A nanobody against a Capnocytophaga Tsi6 family immunity protein

The surface in question is mostly helical, with a few loop residues alongside, and mixes hydrophobic, polar and charged side chains. It belongs to a Tsi6 family immunity protein from Capnocytophaga, and the binder is a nanobody of 118 residues. All structures and outcomes here come from prediction, not measurement, and real binding may differ.

Target sequence: MYIPLERNLTRKYFRELLARAIELTEKEIEATPSLLIYKSILNQLYDINKRVVEEGRTFSNEEAHQRYTIGTIAIRYFDGYEGFEYADILTDISYGISKYSNIPES

Starting nanobody: QVQLVEYGGGSVQAGGYLRLSCVASGSISSIFIMGWYRQAPGKERELVASIDDDGRTDYADSVKGRFTISRDNAKNTVYLQMNSLKPEDTAVYYCAALSEKEPGKQYWGQGTQVTVSS

In silico complex, binder last:
Amino acid sequence: MYIPLERNLTRKYFRELLARAIELTEKEIEATPSLLIYKSILNQLYDINKRVVEEGRTFSNEEAHQRYTIGTIAIRYFDGYEGFEYADILTDISYGISKYSNIPES
Amino acid sequence: QVQLVEYGGGSVQAGGYLRLSCVASGSISSIFIMGWYRQAPGKERELVASIDDDGRTDYADSVKGRFTISRDNAKNTVYLQMNSLKPEDTAVYYCAALSEKEPGKQYWGQGTQVTVSS
Repeated sequence: MYIPLERNLTRKYFRELLARAIELTEKEIEATPSLLIYKSILNQLYDINKRVVEEGRTFSNEEAHQRYTIGTIAIRYFDGYEGFEYADILTDISYGISKYSNIPES
Repeated sequence: QVQLVEYGGGSVQAGGYLRLSCVASGSISSIFIMGWYRQAPGKERELVASIDDDGRTDYADSVKGRFTISRDNAKNTVYLQMNSLKPEDTAVYYCAALSEKEPGKQYWGQGTQVTVSS
């Protein structure tokens, strides 16, 4: 069952959400390979995994929003899908980018 | 409604360069992300590069370091600078745009041919 990142603000749960978002996005790309939105999201999720999780790079909130648009995409593009877990996960990841290095592992 | 028109295609020798442009018109205030796709004969259309309202760019691995996407908001135009062109870059290049009002709906241009000779 999905719970918001705010309710379990840990690096472990952030990584779990990131892995889930990648999986869901890959499934959407397989279903609709010509859609720009999912390819763009996937490339961003991979970059987040590399820079934030693997390399430990810290981002200010402003830097994160300049580099990553997945939160904006979730709000603008999926707004008509109330209760849509995928959009909620993308928003959580966007929120967590700047917090990852400063929150507990678990 | 959004209309997209590509310009700048043509024939060049390997190692050359081209600059494509895509001009958007119509209900453009709702456009949120734009990008370039390409399709070679007998192959599936593939994403080359994308750029959003905030200037965030993404590239296919096959073009990183050689192609640069940019935009001019005043002209509602997106560009693809293609350097160090290879015969493998030969394709019809399509501009695409996403509107925030219709999730899953993507607008396409008519395409412009790029041919790279060895």

Numbering runs sequentially along each chain, with no antibody scheme. Every substitution is in the binder, and each trial is compared with the template, the best design so far. At the outset that is the starting nanobody, which cannot be placed reliably on the target.

The short version for trial 1, valine in place of Ile33 in CDR1: worse predicted binding. Valine keeps the branched shape but is a carbon shorter. Neither design docks convincingly, so contacts cannot explain the difference.

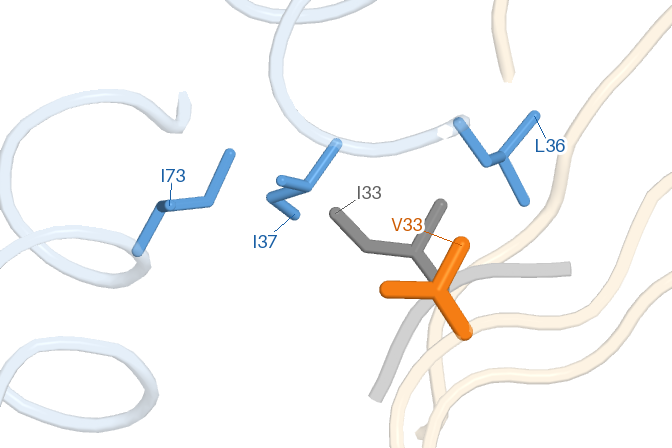
Valine in place of Ile33 near target Leu36, Ile37 and Ile73, with the old side chain gray, the new one orange and target residues blue. Throughout, dashed lines are the polar contacts of just the one model drawn; the text counts only contacts that most of the models share.

In trial 2, with tyrosine in place of Asp54 in CDR2 and leucine in place of Gln106 in CDR3, the binder is expected to be looser than the template. Both make the loops more hydrophobic, but no dependable pose emerges, and their effects cannot be separated.

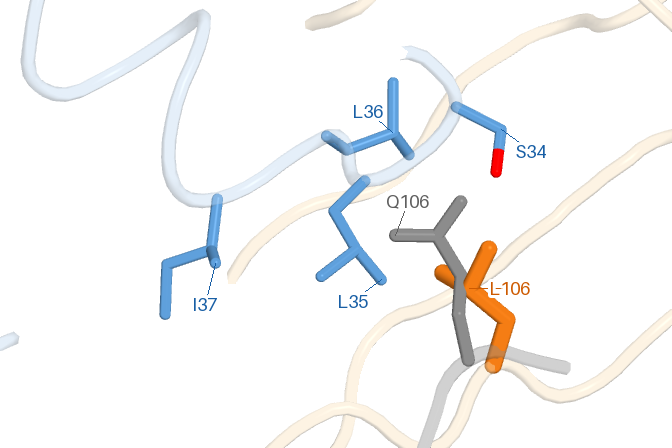
Leucine in place of Gln106, with target Ser34, Leu35, Leu36 and Ile37.

Trial 3, leucine in place of Ile33, is predicted to be about equivalent to the template. The side chain keeps its volume and moves its branch point. The placement remains uncertain, and isoleucine stays.

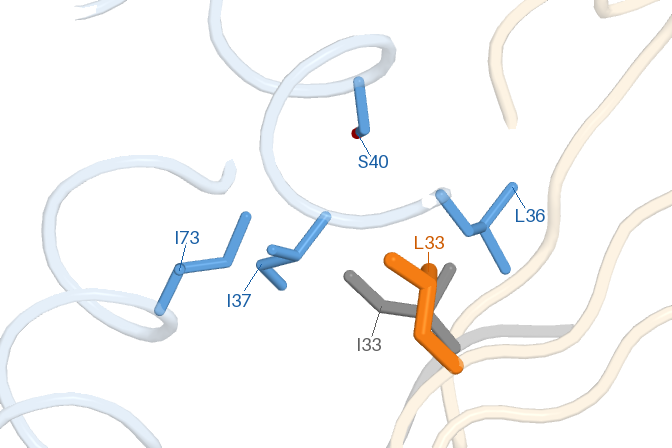
Leucine in place of Ile33, with target Leu36, Ile37, Ser40 and Ile73.

For trial 4, glycine in place of Ser50 in CDR2, the short version is worse predicted binding. Glycine removes a hydroxyl and frees the backbone, though there is still no settled interface from which to read a cause.

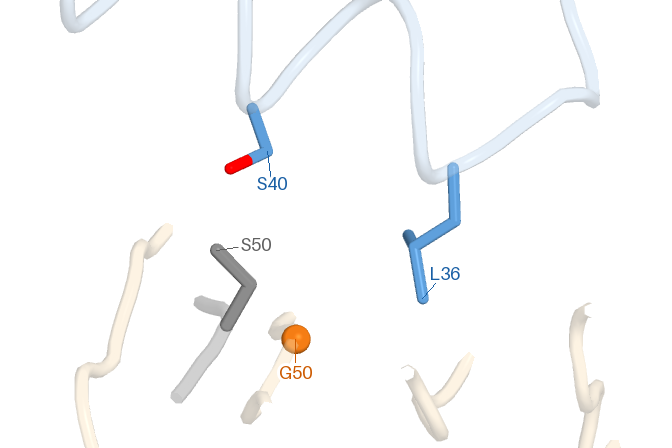
Glycine in place of Ser50, with target Leu36 and Ser40.

With glutamine in place of Asp54, the design in trial 5 is predicted to bind more tightly and becomes the template. A credible pose now appears, in which Gln54 just grazes target Thr69 and Arg76. A longer, neutral side chain may sit more comfortably here, but such faint contact does not account for the gain.

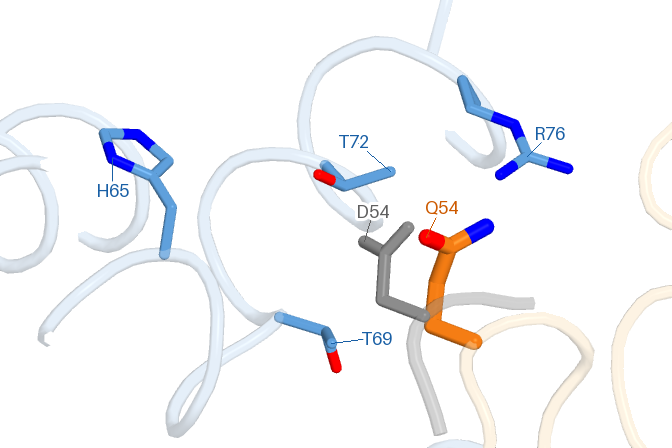
Glutamine in place of Asp54, with target His65, Thr69, Thr72 and Arg76.

Trial 6, isoleucine in place of Asp53 in CDR2, is predicted to be better and is carried forward. Asp53 forms a salt bridge with target Arg76, whereas isoleucine only brushes it, and binder Asp58 also loses a hydrogen bond to target Asn43. In exchange, binder Phe32, Leu47 and Asp52 settle against target Thr72, Leu36 and Thr69, respectively. The benefit seems to come from better seating across the interface.

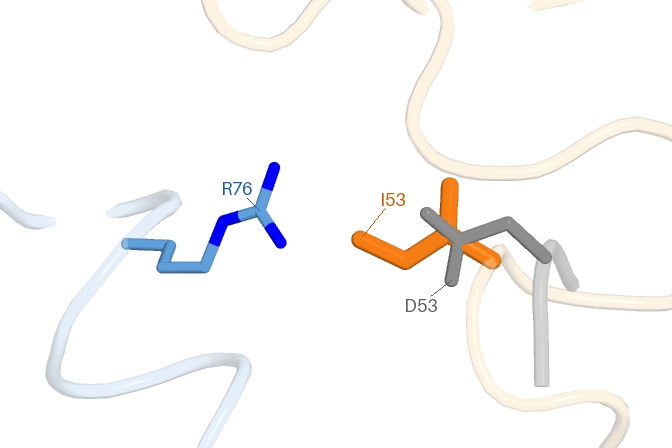
Isoleucine in place of Asp53, with target Arg76.

The short version for trial 7, leucine in place of Glu100 in CDR3: far worse predicted binding. Glu100 makes a salt bridge with target Arg76, and with leucine the model no longer finds a reliable pose. Unlike the bridge from Asp53, this one appears essential, perhaps because the arginine has already lost that other partner.

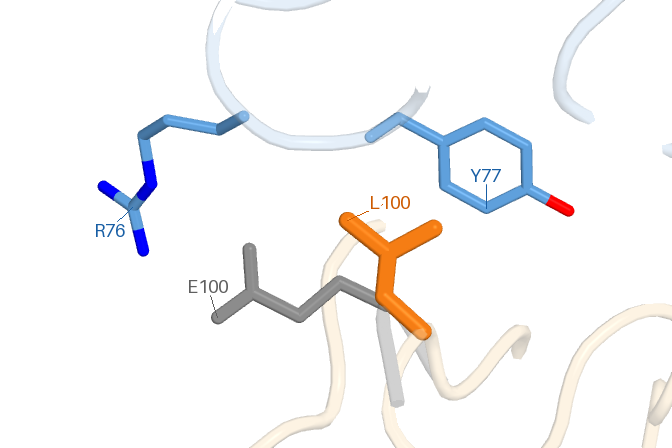
Leucine in place of Glu100, laid onto the earlier design's pose, with target Arg76 and Tyr77.

In trial 8, with tyrosine in place of Arg56 and leucine in place of Asp58, both in CDR2, the binder is expected to be tighter, and both are kept. Arg56 rests on target Gln44 and hydrogen-bonds to the backbone of target Arg67. Tyrosine keeps the Gln44 contact and bonds to target Asn43 instead. Leu58 lies against Asn43, as the aspartate does, and also reaches target Lys39, plausibly along its hydrocarbon stem. Binder Gln54 gains a hydrogen bond to the backbone of target His65. This trial cannot divide the credit between the substitutions.

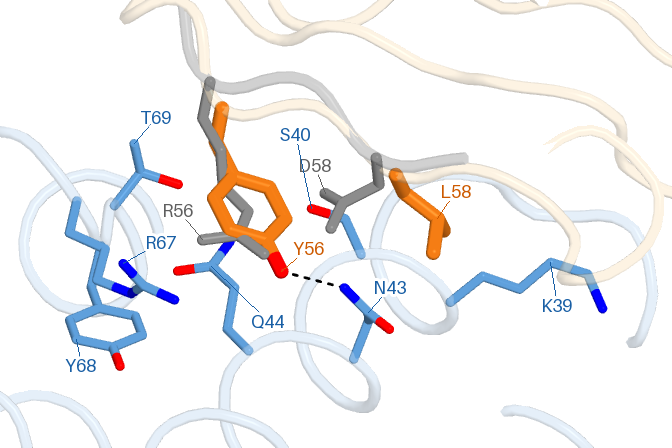
Tyrosine in place of Arg56 and leucine in place of Asp58, with target Lys39, Asn43, Gln44 and Arg67.

Trial 9, alanine in place of Pro103 and phenylalanine in place of Gln106, both in CDR3, is predicted to be far worse. In the template, Pro103 leans on target Tyr77, while Gln106 lies along target Leu35 and Leu36 and hydrogen-bonds to the backbone of target Ser34 and Leu36. The variant has no trustworthy pose. Phenylalanine cannot supply the amide's bonds and alanine may loosen the loop, so either could be responsible.

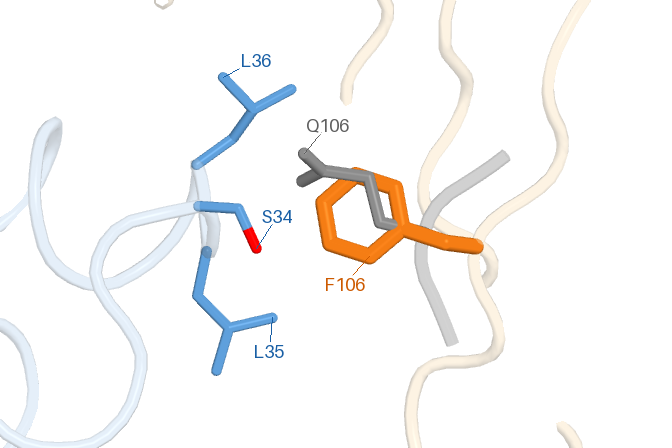
Phenylalanine in place of Gln106, with target Ser34, Leu35 and Leu36.

For trial 10, aspartate in place of Gln54 and methionine in place of Glu100, the short version is far worse predicted binding. Asp54 takes over the salt bridge to target Arg76 but gives up the glutamine's contacts with target His65, Thr69 and Thr72. Met100 merely skims target Arg76 and Tyr77, and binder Pro103 slips off Tyr77. Apparently an acid in CDR2 does not make up for what the pair of substitutions removes.

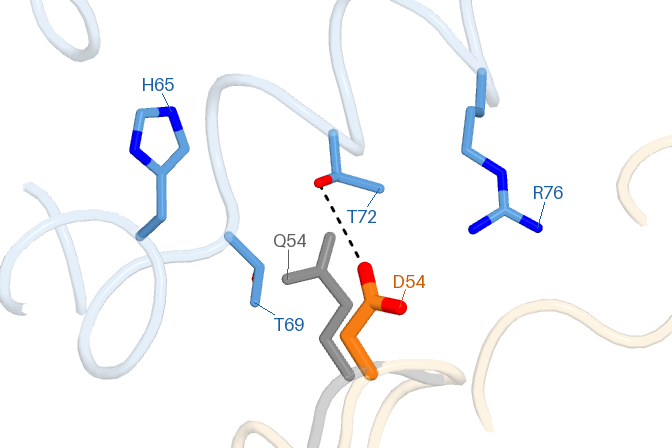
Aspartate in place of Gln54, with target His65, Thr69, Thr72 and Arg76.

With isoleucine in place of Gly104 in CDR3, the binder in trial 11 is expected to be looser than the template. The glycine backbone hydrogen-bonds to target Tyr77, while isoleucine loses that bond and hardly reaches target Leu35. Binder Ile33 replaces Phe32 against target Ile37, binder Leu98 leaves Leu35, and the bond from binder Gln54 to target His65 goes. A side chain here probably hinders the loop's close approach to Tyr77.

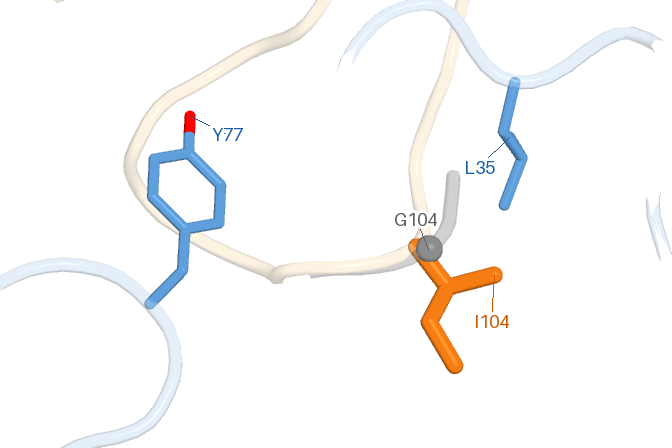
Isoleucine in place of Gly104, with target Leu35 and Tyr77.

Trial 12, glycine in place of Lys101 and tyrosine in place of Glu102 in CDR3, is predicted to be better and becomes the template. Neither old residue holds a steady contact. Tyr102 now nestles against target Tyr77, Phe78 and Phe84 and makes a main-chain hydrogen bond with Tyr77, which Gly101 touches only lightly. Binder Ile33 gains target Ile37 and binder Tyr56 gains target Thr69, while the Gln54 bond to target His65, Leu98 on target Leu35 and Pro103 on target Tyr77 are lost. A ring suits this aromatic patch, though the glycine may also help by letting the loop turn.

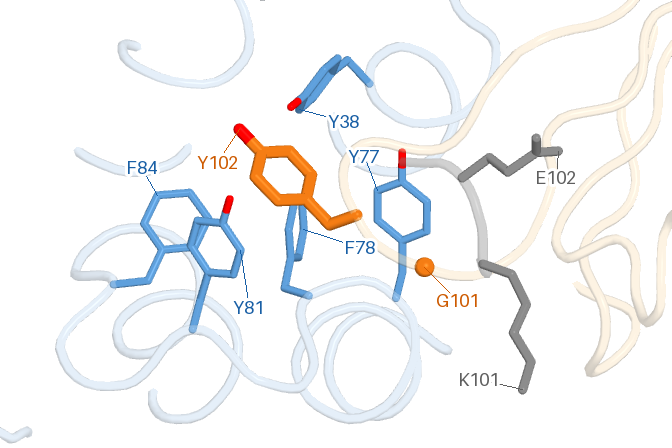
Glycine in place of Lys101 and tyrosine in place of Glu102, with the old binder laid onto the new pose beside target Tyr77, Phe78 and Phe84.

The short version for trial 13, leucine in place of Ile33 and arginine in place of Gly104: far worse predicted binding. Leucine preserves the contacts with target Leu36 and Ile37. Arginine lies on target Tyr77 and Phe78, but Tyr77 loses its backbone bonds with binder positions 102 and 104 and its contact with binder Phe32. Binder Leu47 gains target Leu36, and binder Tyr56 loses target Thr69. Suspicion falls on the arginine, since leucine alone looks neutral, albeit in an early design with no settled pose.

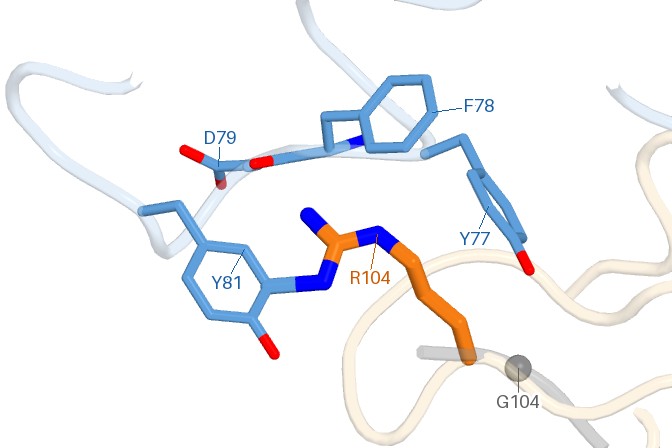
Arginine in place of Gly104, with target Tyr77, Phe78, Asp79 and Tyr81.

In trial 14, with phenylalanine in place of Tyr56, the binder is expected to be much looser. Only a hydroxyl is removed. The ring stays on target Gln44 but loses the hydrogen bond to target Asn43 and the contact with target Thr69. Further off, binder Ile33 leaves target Ile37 and binder Tyr102 leaves target Phe84, although Gln54 regains its bond to target His65. The hydroxyl may help position the whole nanobody.

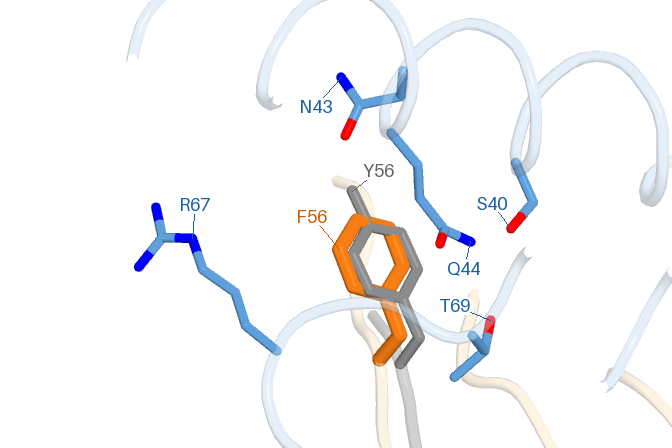
Phenylalanine in place of Tyr56, with target Asn43, Gln44 and Thr69.

Trial 15, arginine in place of Tyr56, is predicted to be far worse than the template. Arginine retains the contacts with target Asn43, Gln44 and Thr69, hydrogen bond included, and adds a bond to the backbone of target Arg67. Only binder Ile33 on target Ile37 is lost, so the contacts explain little of the drop. Perhaps the site needs a rigid, neutral ring as well as a polar tip. The reversal also supports a role for tyrosine in the gain of trial 8.

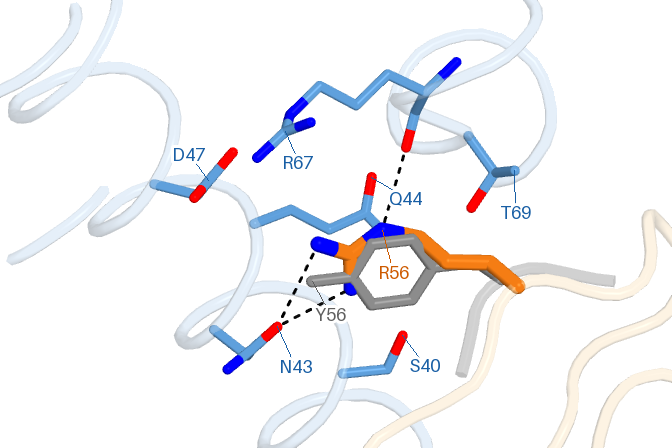
Arginine in place of Tyr56, with target Asn43, Gln44, Arg67 and Thr69.

For trial 16, asparagine in place of Tyr56 and proline in place of Ala97 in CDR3, the short version is far worse predicted binding. Ala97 has only marginal contact with target Leu36, and the variant cannot be docked with confidence. Asparagine may be too short to span target Asn43, Gln44 and Thr69, or proline may distort the base of CDR3.

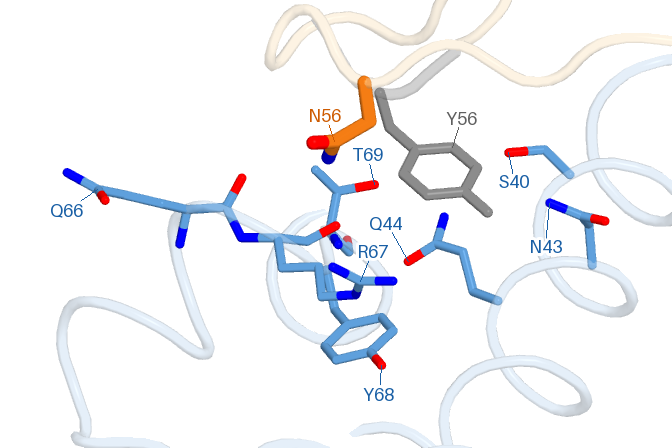
Asparagine in place of Tyr56, laid onto the earlier design's pose, with target Asn43, Gln44 and Thr69.

With aspartate in place of Gln54, this time alone, the binder in trial 17 is expected to be looser than the template. Both residues touch and hydrogen-bond to target Thr72, but binder Phe32 now loses Thr72 and binder Ile33 loses target Ile37. The shorter, charged side chain may shift how CDR1 sits. The direction agrees with trial 5.

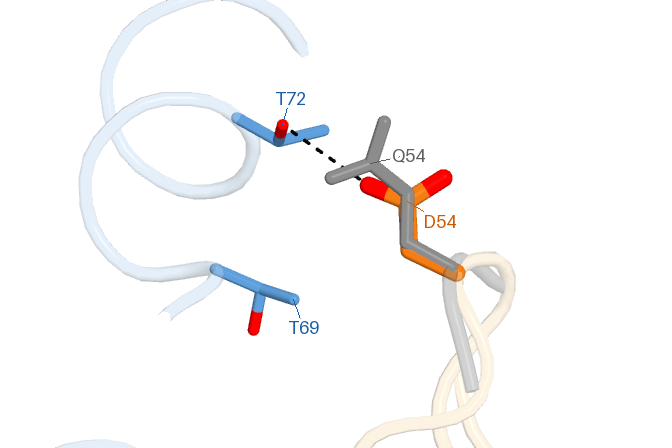
Aspartate in place of Gln54, with target Thr69 and Thr72.

Trial 18, threonine in place of Tyr56 and arginine in place of Leu58, is predicted to be far worse, with no reliable pose remaining. Threonine has a hydroxyl but lacks tyrosine's reach, and arginine brings a positive charge to a position that touches target Lys39. Either could upset this side of the interface.

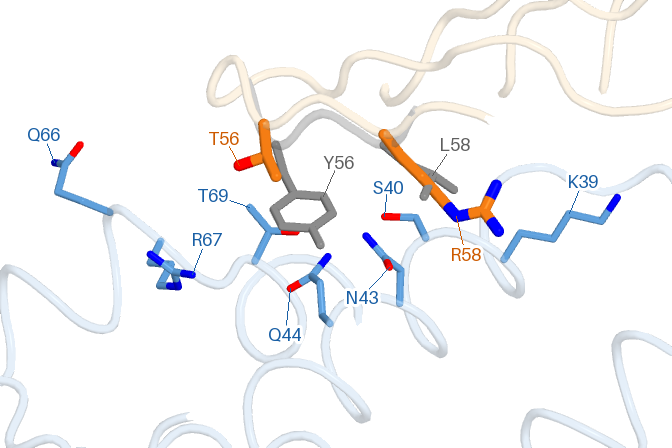
Threonine in place of Tyr56 and arginine in place of Leu58, with target Lys39, Asn43, Gln44 and Thr69.

The best design overall is that of trial 12, carrying Ile53, Gln54, Tyr56, Leu58, Gly101 and Tyr102. Its modelled interface is confident, and it is predicted to bind far better than the starting nanobody.

Final nanobody: QVQLVEYGGGSVQAGGYLRLSCVASGSISSIFIMGWYRQAPGKERELVASIDIQGYTLYADSVKGRFTISRDNAKNTVYLQMNSLKPEDTAVYYCAALSEGYPGKQYWGQGTQVTVSS

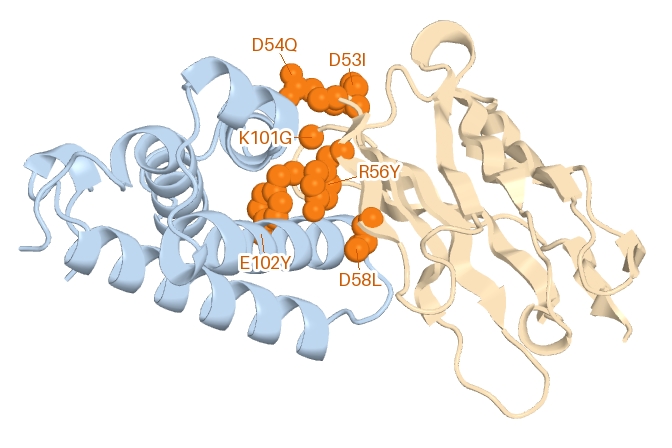
The whole final complex, with the target pale blue, the binder pale orange and side chains that differ from the start as orange spheres.

For this target, the predictions favor an acid at binder position 100 to pair with target Arg76, and tyrosine at 56, with both ring and hydroxyl, across target Asn43, Gln44 and Thr69. They favor glycine at 104, whose backbone meets target Tyr77, and glutamine over aspartate at 54 beside target Thr72, with isoleucine over aspartate at 53. Tyrosine at 102 against target Tyr77, Phe78 and Phe84, glycine at 101, and leucine at 58 against target Lys39 are supported only as members of pairs.

In the model, the target's hydrophobic Leu36, Ile37 and Ile73 are covered by binder residues that include Phe32, Ile33, Ala96 and Leu98. Binder Gln106 and framework Tyr37 and Arg45 supply hydrogen bonds around target Ser34, so polar groups seem worth keeping there. The predictions argue against losing the charge at 100, adding bulk at 104, restoring the acids at 53 and 54, or replacing Tyr56, even with a residue that appears to make the same contacts.